How can a small helical protein cover a surface that mixes greasy side chains, exposed backbone and charges of both signs? That is the problem posed by this site on the Inovirus-type Gp2 protein from Enterobacteriaceae, which spans helices, strands and loops. All structures and outcomes here are computed predictions, with no experiment behind them.

Target sequence: MHQLITTEMFLPEPGALRRFVQQAVDHWPRLLVIHFTLHSGTENIPKQQINAFYEAVYHRIHDHTIPRCNVGQPSPPVLLRWLWEKQGGAAVRCLLMMNQNLFCHACYERRSGEGYAQLADLLRSAWGTVCGEGQCETDSCFQVERTVTPAGDCRYEELKMVALSFILPVVAGITR

Starting minibinder, 79 residues: MRVDEKDIKKIVKEFMKFLKEKGLADKLSKEELKFISKLLYQFLKFVVKEKGGNVSLEDIIEALERTYKFAKRIIEDKQ

Here is the predicted structure of the unmutated complex.
Amino acid sequence: MHQLITTEMFLPEPGALRRFVQQAVDHWPRLLVIHFTLHSGTENIPKQQINAFYEAVYHRIHDHTIPRCNVGQPSPPVLLRWLWEKQGGAAVRCLLMMNQNLFCHACYERRSGEGYAQLADLLRSAWGTVCGEGQCETDSCFQVERTVTPAGDCRYEELKMVALSFILPVVAGITR
Amino acid sequence: MRVDEKDIKKIVKEFMKFLKEKGLADKLSKEELKFISKLLYQFLKFVVKEKGGNVSLEDIIEALERTYKFAKRIIEDKQ
């Protein structure tokens, strides 16, 4: 399928934010989480430009999986979940979640630091093609593991805290 | 008013002191307090950048209220 299918939702309540991120945790045994900020060379980032950014991200991740299949690396379906909120007009705070296996060398990879760098570079490149004078800054990038998430797991708590920090009107998106 | 990097850091310090004085800091972990501090710093930095360094008192209060709401949201989520 070459066409991105997305659904936009407004998540005004903390409960809705918690459920949205919990769905990702429940779905993927190893969840990759990246929190980042998009900056423009203008005072305003229109919604259409943010949508174009996420379309560019989807296609770049999809292209990233093609050579991985050829060499037997993990290449699960590209299913993305995201949140974004504007910061006064010239910046957009974002949270993006996906299957960790998209950015690891094997399903049981011991290290993921190279994958985080690949994803961060991919996001910067996607934003650069959409907003040439813009900057993309990674705030944090980490993994949440479903099977080792006992009460008090700091990575899950970190995800929850990041999600709950989206106080302003939040737009959520998913791919199918 | 003119607000620079030093002023932002001072405002963040005073806000964290305010949380302690209100008894809210005792209900938050060290990591949560660090996150709150970073979040307020980012909100103020965005506002100062957008206003060319010349922000109103209302701009600052809005950032403080937003961060205070987040802090209370975290506390309420813990029960």

Every swap is made in the binder, and each variant is compared with the baseline, the best design so far.

E50 on binder helix 2 grazes target Q87, G88 and G89, while F70 on helix 3 rests against target M161, L164, S165 and I167. Does binding get better or worse with E50→L + F70→N?

Result: Much worse, the prediction says. No reliable bound arrangement emerges, and neither swap can be blamed alone.

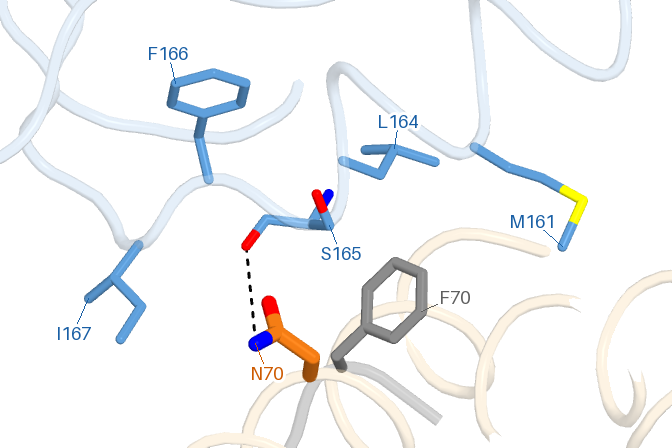
F70→N near target M161, L164, S165 and I167, with the old side chain gray, the new one orange and target residues blue. Here and below, any dashes link polar atoms that lie close in one sampled model; the text counts only contacts that most of the models share.

F70→A shrinks that same ring, which lies against target M161, L164, S165 and I167, to a methyl group. Is this variant a stronger or weaker binder?

Result: Stronger, as modelled, and it becomes the baseline. A70 touches only target S165, and nearby contacts shift. A small residue may let the helix settle more comfortably, though the contacts alone do not explain the gain.

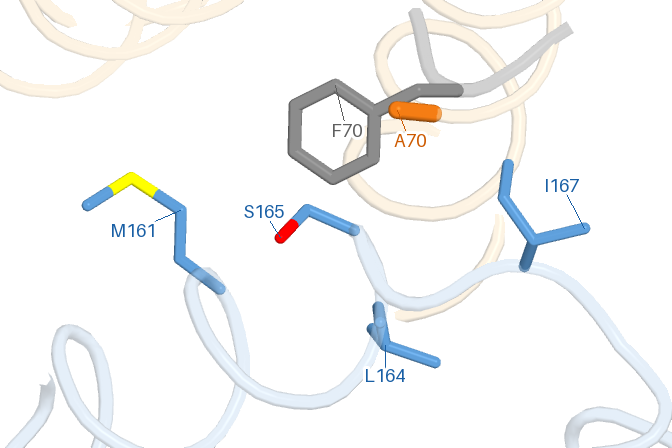
F70→A beside target M161, L164, S165 and I167.

F35 on binder helix 2 nestles against target M161, V162 and S165. If you are considering ordering F35→Y, should you expect better or worse binding?

Result: Worse; predicted binding drops sharply, with no dependable placement on the target. The added hydroxyl may lack room or a hydrogen-bond partner in this largely nonpolar patch.

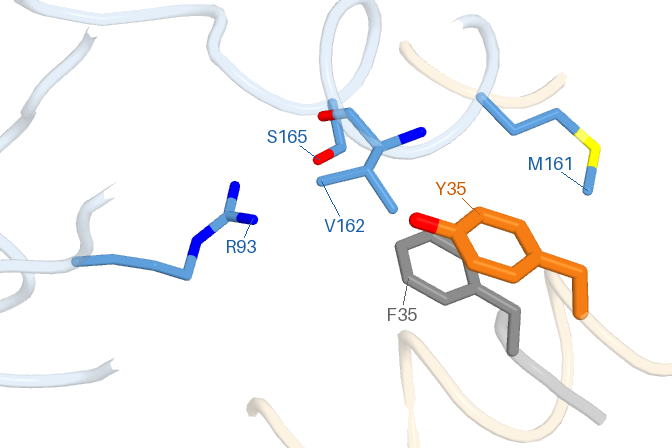
F35→Y among target R93, M161, V162 and S165.

Q42, also on binder helix 2, only brushes target Q87 and D139. Is binding increased, decreased or unchanged by Q42→K?

Result: Increased, by prediction, and the swap is kept. K42 forms salt bridges with target E137 and D139, and binder E50 gains a hydrogen bond to the backbone of target G89. Matching an acidic patch with positive charge probably explains the benefit.

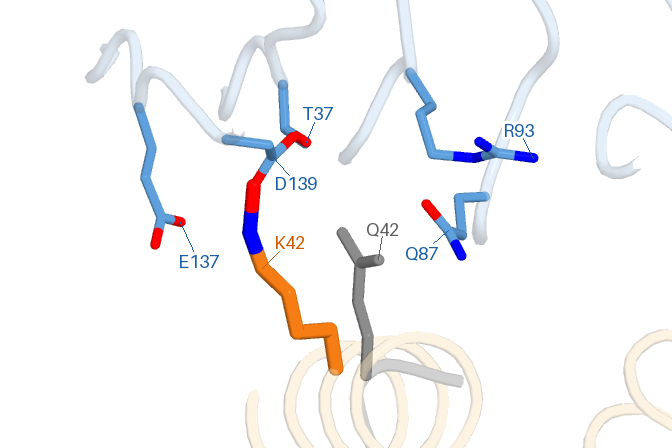
Q42→K with target T37, Q87, E137 and D139.

K42→Y puts an aromatic ring where lysine pairs with target E137 and D139. Does binding go up, go down or stay flat?

Result: Far down in the prediction, leaving no trustworthy complex. Tyrosine cannot form those salt bridges, and since neutral glutamine is tolerated, its bulk may also matter.

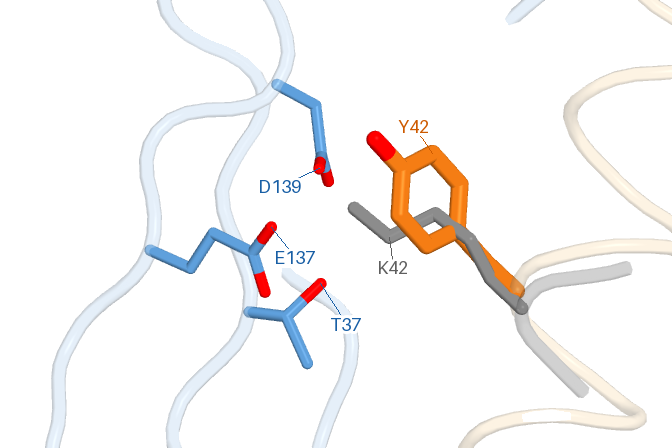
K42→Y near target T37, E137 and D139.

R73 on binder helix 3 leans on target P14 and hydrogen-bonds to the backbone of target L164 and F166. Does binding get better or worse with R73→A?

Result: Much worse, most likely. The binder has no well-defined position in the model, plausibly because alanine's side chain can neither reach that backbone nor donate hydrogen bonds.

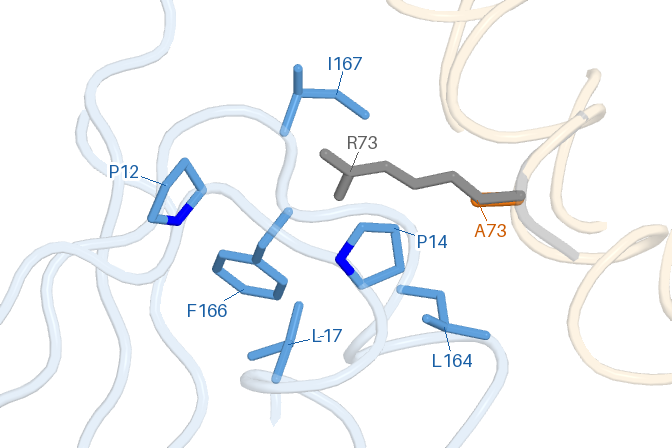
R73→A, overlaid on the baseline pose, near target P14, L164 and F166.

R66 on binder helix 3 makes a salt bridge with target E85 and a hydrogen bond to the backbone of target K86. Is the R66→Y variant stronger or weaker?

Result: Far weaker, as computed, without a convincing bound structure. Losing the charge pair and arginine's flexible reach is a likely cause.

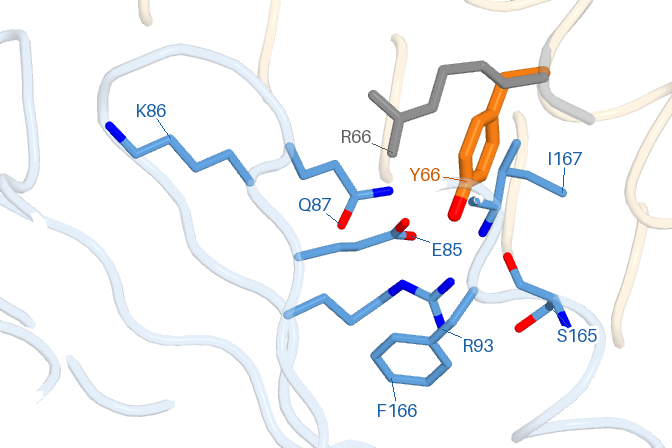
R66→Y, overlaid on the baseline pose, near target E85, K86 and Q87.

On binder helix 2, E32 touches target M161 and E50 hydrogen-bonds to the backbone of target G89. Before ordering E32→L + E50→I, would you expect better or worse binding?

Result: Worse by a wide predicted margin. With both acids replaced together and no reliable complex to inspect, the cause remains open.

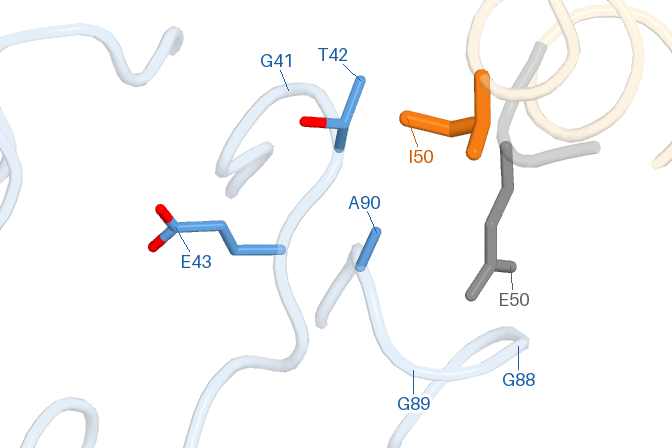
E50→I beside target T42, E43, G89 and A90.

D77 on binder helix 3 pairs with target R18 and K160 and touches L164, though it lies near the target's like-charged E157. Binder E50 still bonds to target G89. Does E50→Q + D77→M leave binding increased, decreased or unchanged?

Result: Greatly decreased, in the model. Q50 scarcely reaches target G89, while M77 lies against target P14, R18 and L164 without salt bridges. Nonpolar contact seems a poor substitute for the lost polar bonds, but the swaps' effects cannot be separated.

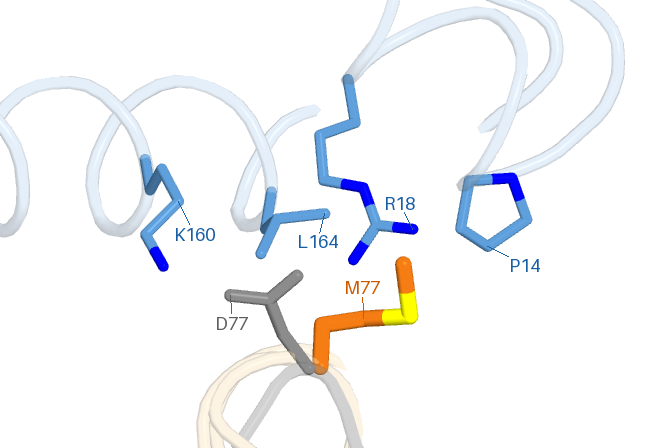
D77→M among target P14, R18, K160 and L164.

E32→A + R66→M alters the binder's contact with target M161 and its links to target E85 and K86. Is binding up, down or flat?

Result: Steeply down, by prediction, with no settled binding position. This fits a need for arginine at binder position 66, although E32→A may contribute.

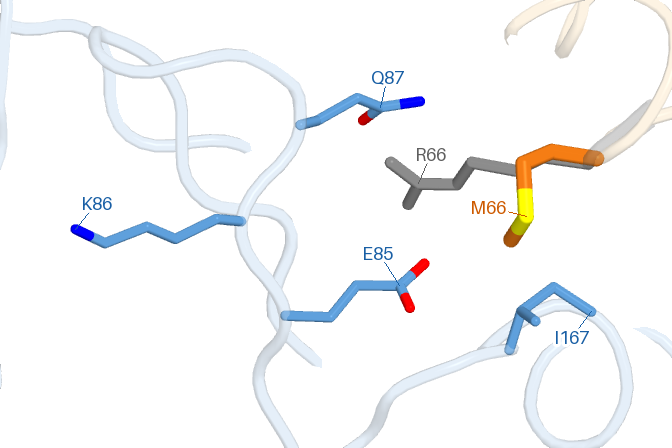
R66→M, overlaid on the baseline pose, near target E85, K86 and Q87.

On binder helix 2, K49 has no lasting target contact, while E50 bonds to the backbone of target G89. Does binding get better or worse with K49→R + E50→F?

Result: Better, the model predicts, and both swaps enter the baseline. F50 lies across target loop residues T42, E43, G89 and A90, whereas R49 merely skims target H39 and Q135. Binder V47 also meets target G89. The ring's broad contact could explain the gain, but this pair does not isolate it.

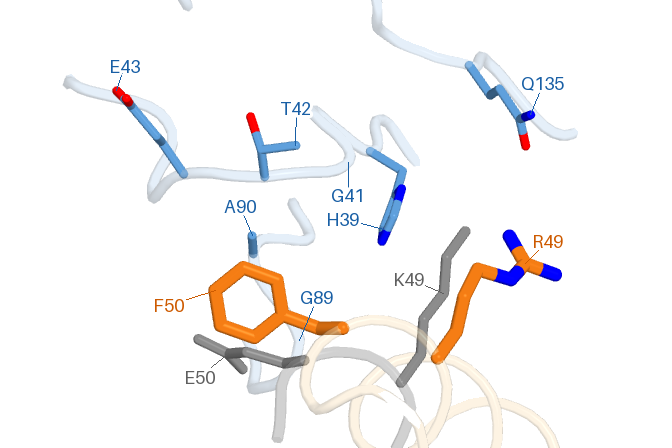
K49→R + E50→F near target H39, T42, E43, G89, A90 and Q135.

F46 on binder helix 2 covers target strand residues T37, H39, A91 and E137. Is the F46→D variant stronger or weaker?

Result: Neither; predicted binding is about on par, and the baseline keeps F46. D46 still touches target H39 but sits near the target's negative E137, while binder K42 gains a hydrogen bond to target T37. That bond may compensate, or the ring may contribute little.

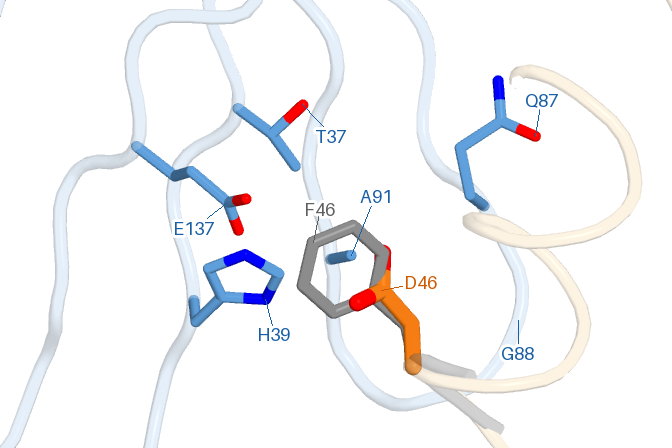
F46→D beside target T37, H39, A91 and E137.

Binder F50 spans target T42, E43, G89 and A90. If you order F50→N, should you expect better or worse binding?

Result: Worse; predicted binding drops. N50 retains only target A90, and binder V47 loses target G89. Binder R49 gains a hydrogen bond to target H39, apparently too little to replace the ring's coverage.

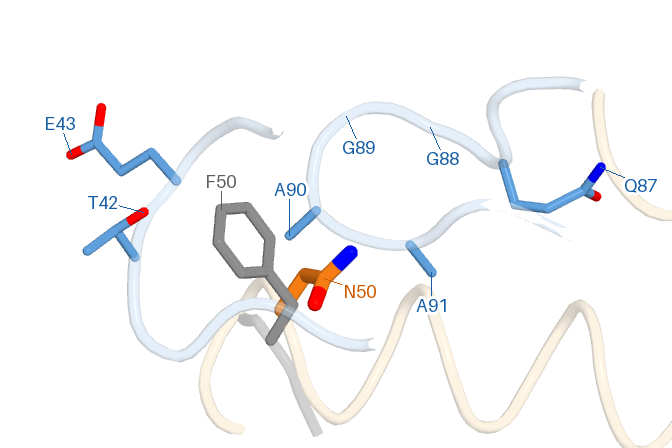
F50→N near target T42, E43, G89 and A90.

Binder F35 contacts target M161, V162 and S165. Binder R73 now bonds to the target backbone at P12, L164 and F166, and also touches P14 and I167. Is binding increased, decreased or unchanged by F35→Y + R73→K?

Result: Greatly decreased, as computed, with no credible complex. F35→Y is damaging alone on an earlier baseline, so this says little about lysine at position 73.

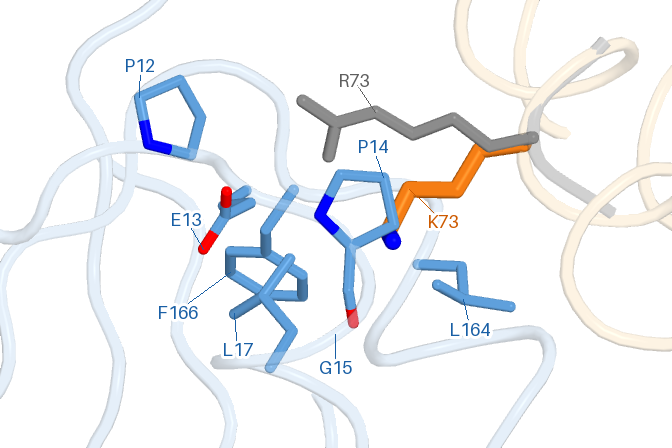
R73→K, overlaid on the baseline pose, near target P12, P14, L164 and F166.

F50→E keeps binder R49 but returns glutamate in place of the ring contacting target T42, E43, G89 and A90. Is binding up, down or flat?

Result: Down, in the prediction. E50 touches target G88 and regains the backbone bond to G89, yet covers less of the loops. This isolates a benefit from F50, probably its broader packing.

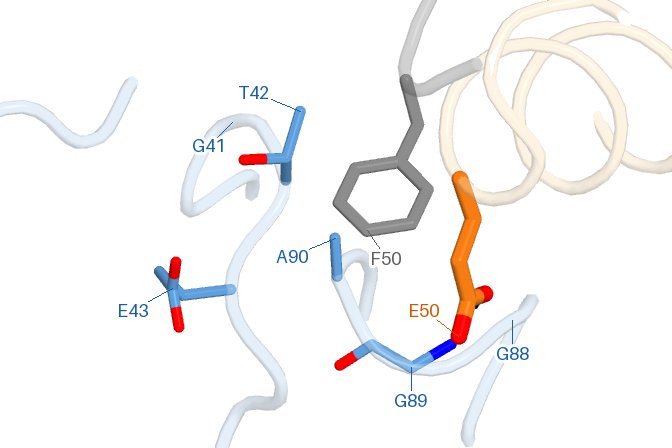
F50→E beside target T42, E43, G88, G89 and A90.

In the current baseline, binder R66 pairs with target E85, bonds to the K86 backbone and rests on Q87. Is R66→Y stronger or weaker in this setting?

Result: Far weaker again, by prediction, with no dependable pose. The added loop packing apparently cannot make up for losing this arginine.

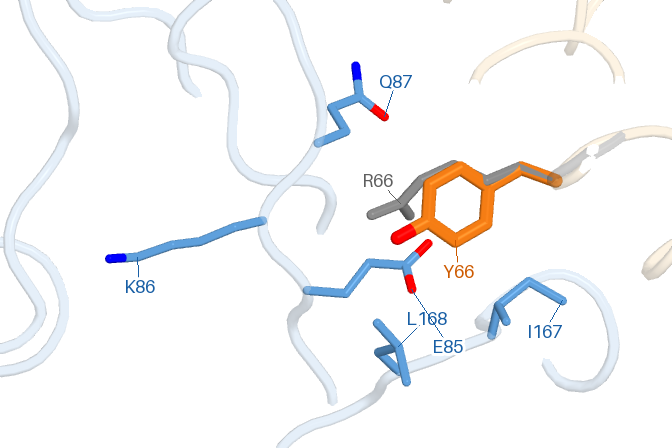
R66→Y, overlaid on the baseline pose, near target E85, K86, Q87 and I167.

The best design overall carries Q42→K + K49→R + E50→F + F70→A. It is predicted to bind far better than the start, with a confidently modelled interface.

Final sequence: MRVDEKDIKKIVKEFMKFLKEKGLADKLSKEELKFISKLLYKFLKFVVRFKGGNVSLEDIIEALERTYKAAKRIIEDKQ

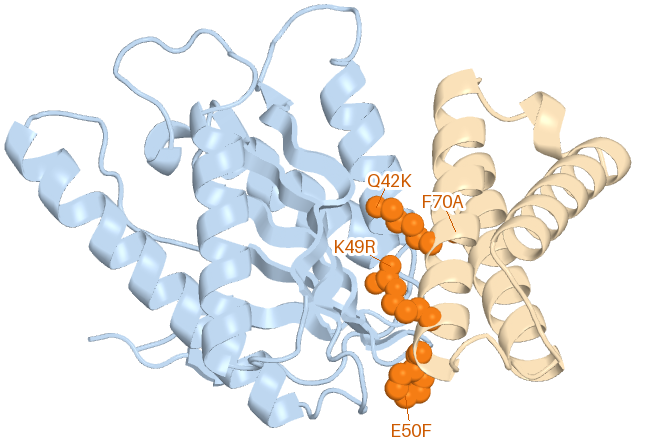
The whole final complex, with the target pale blue, the binder pale orange and side chains that differ from the start as orange spheres.

On binder helix 2, the predictions favor phenylalanine at 35 against target M161 and V162, lysine at 42 by the acidic patch around target D139, and phenylalanine at 50 across the target loops. Position 46 tolerates aspartate, and R49 has no demonstrated benefit of its own.

On helix 3, they favor small alanine at 70, arginine at 66 for target E85, and arginine at 73 for the exposed target backbone. Aspartate at 77 suits target R18 and K160, though its replacement is examined only in a pair. They argue against tyrosine at 35, 42 or 66, alanine at 73, and asparagine or glutamate at 50.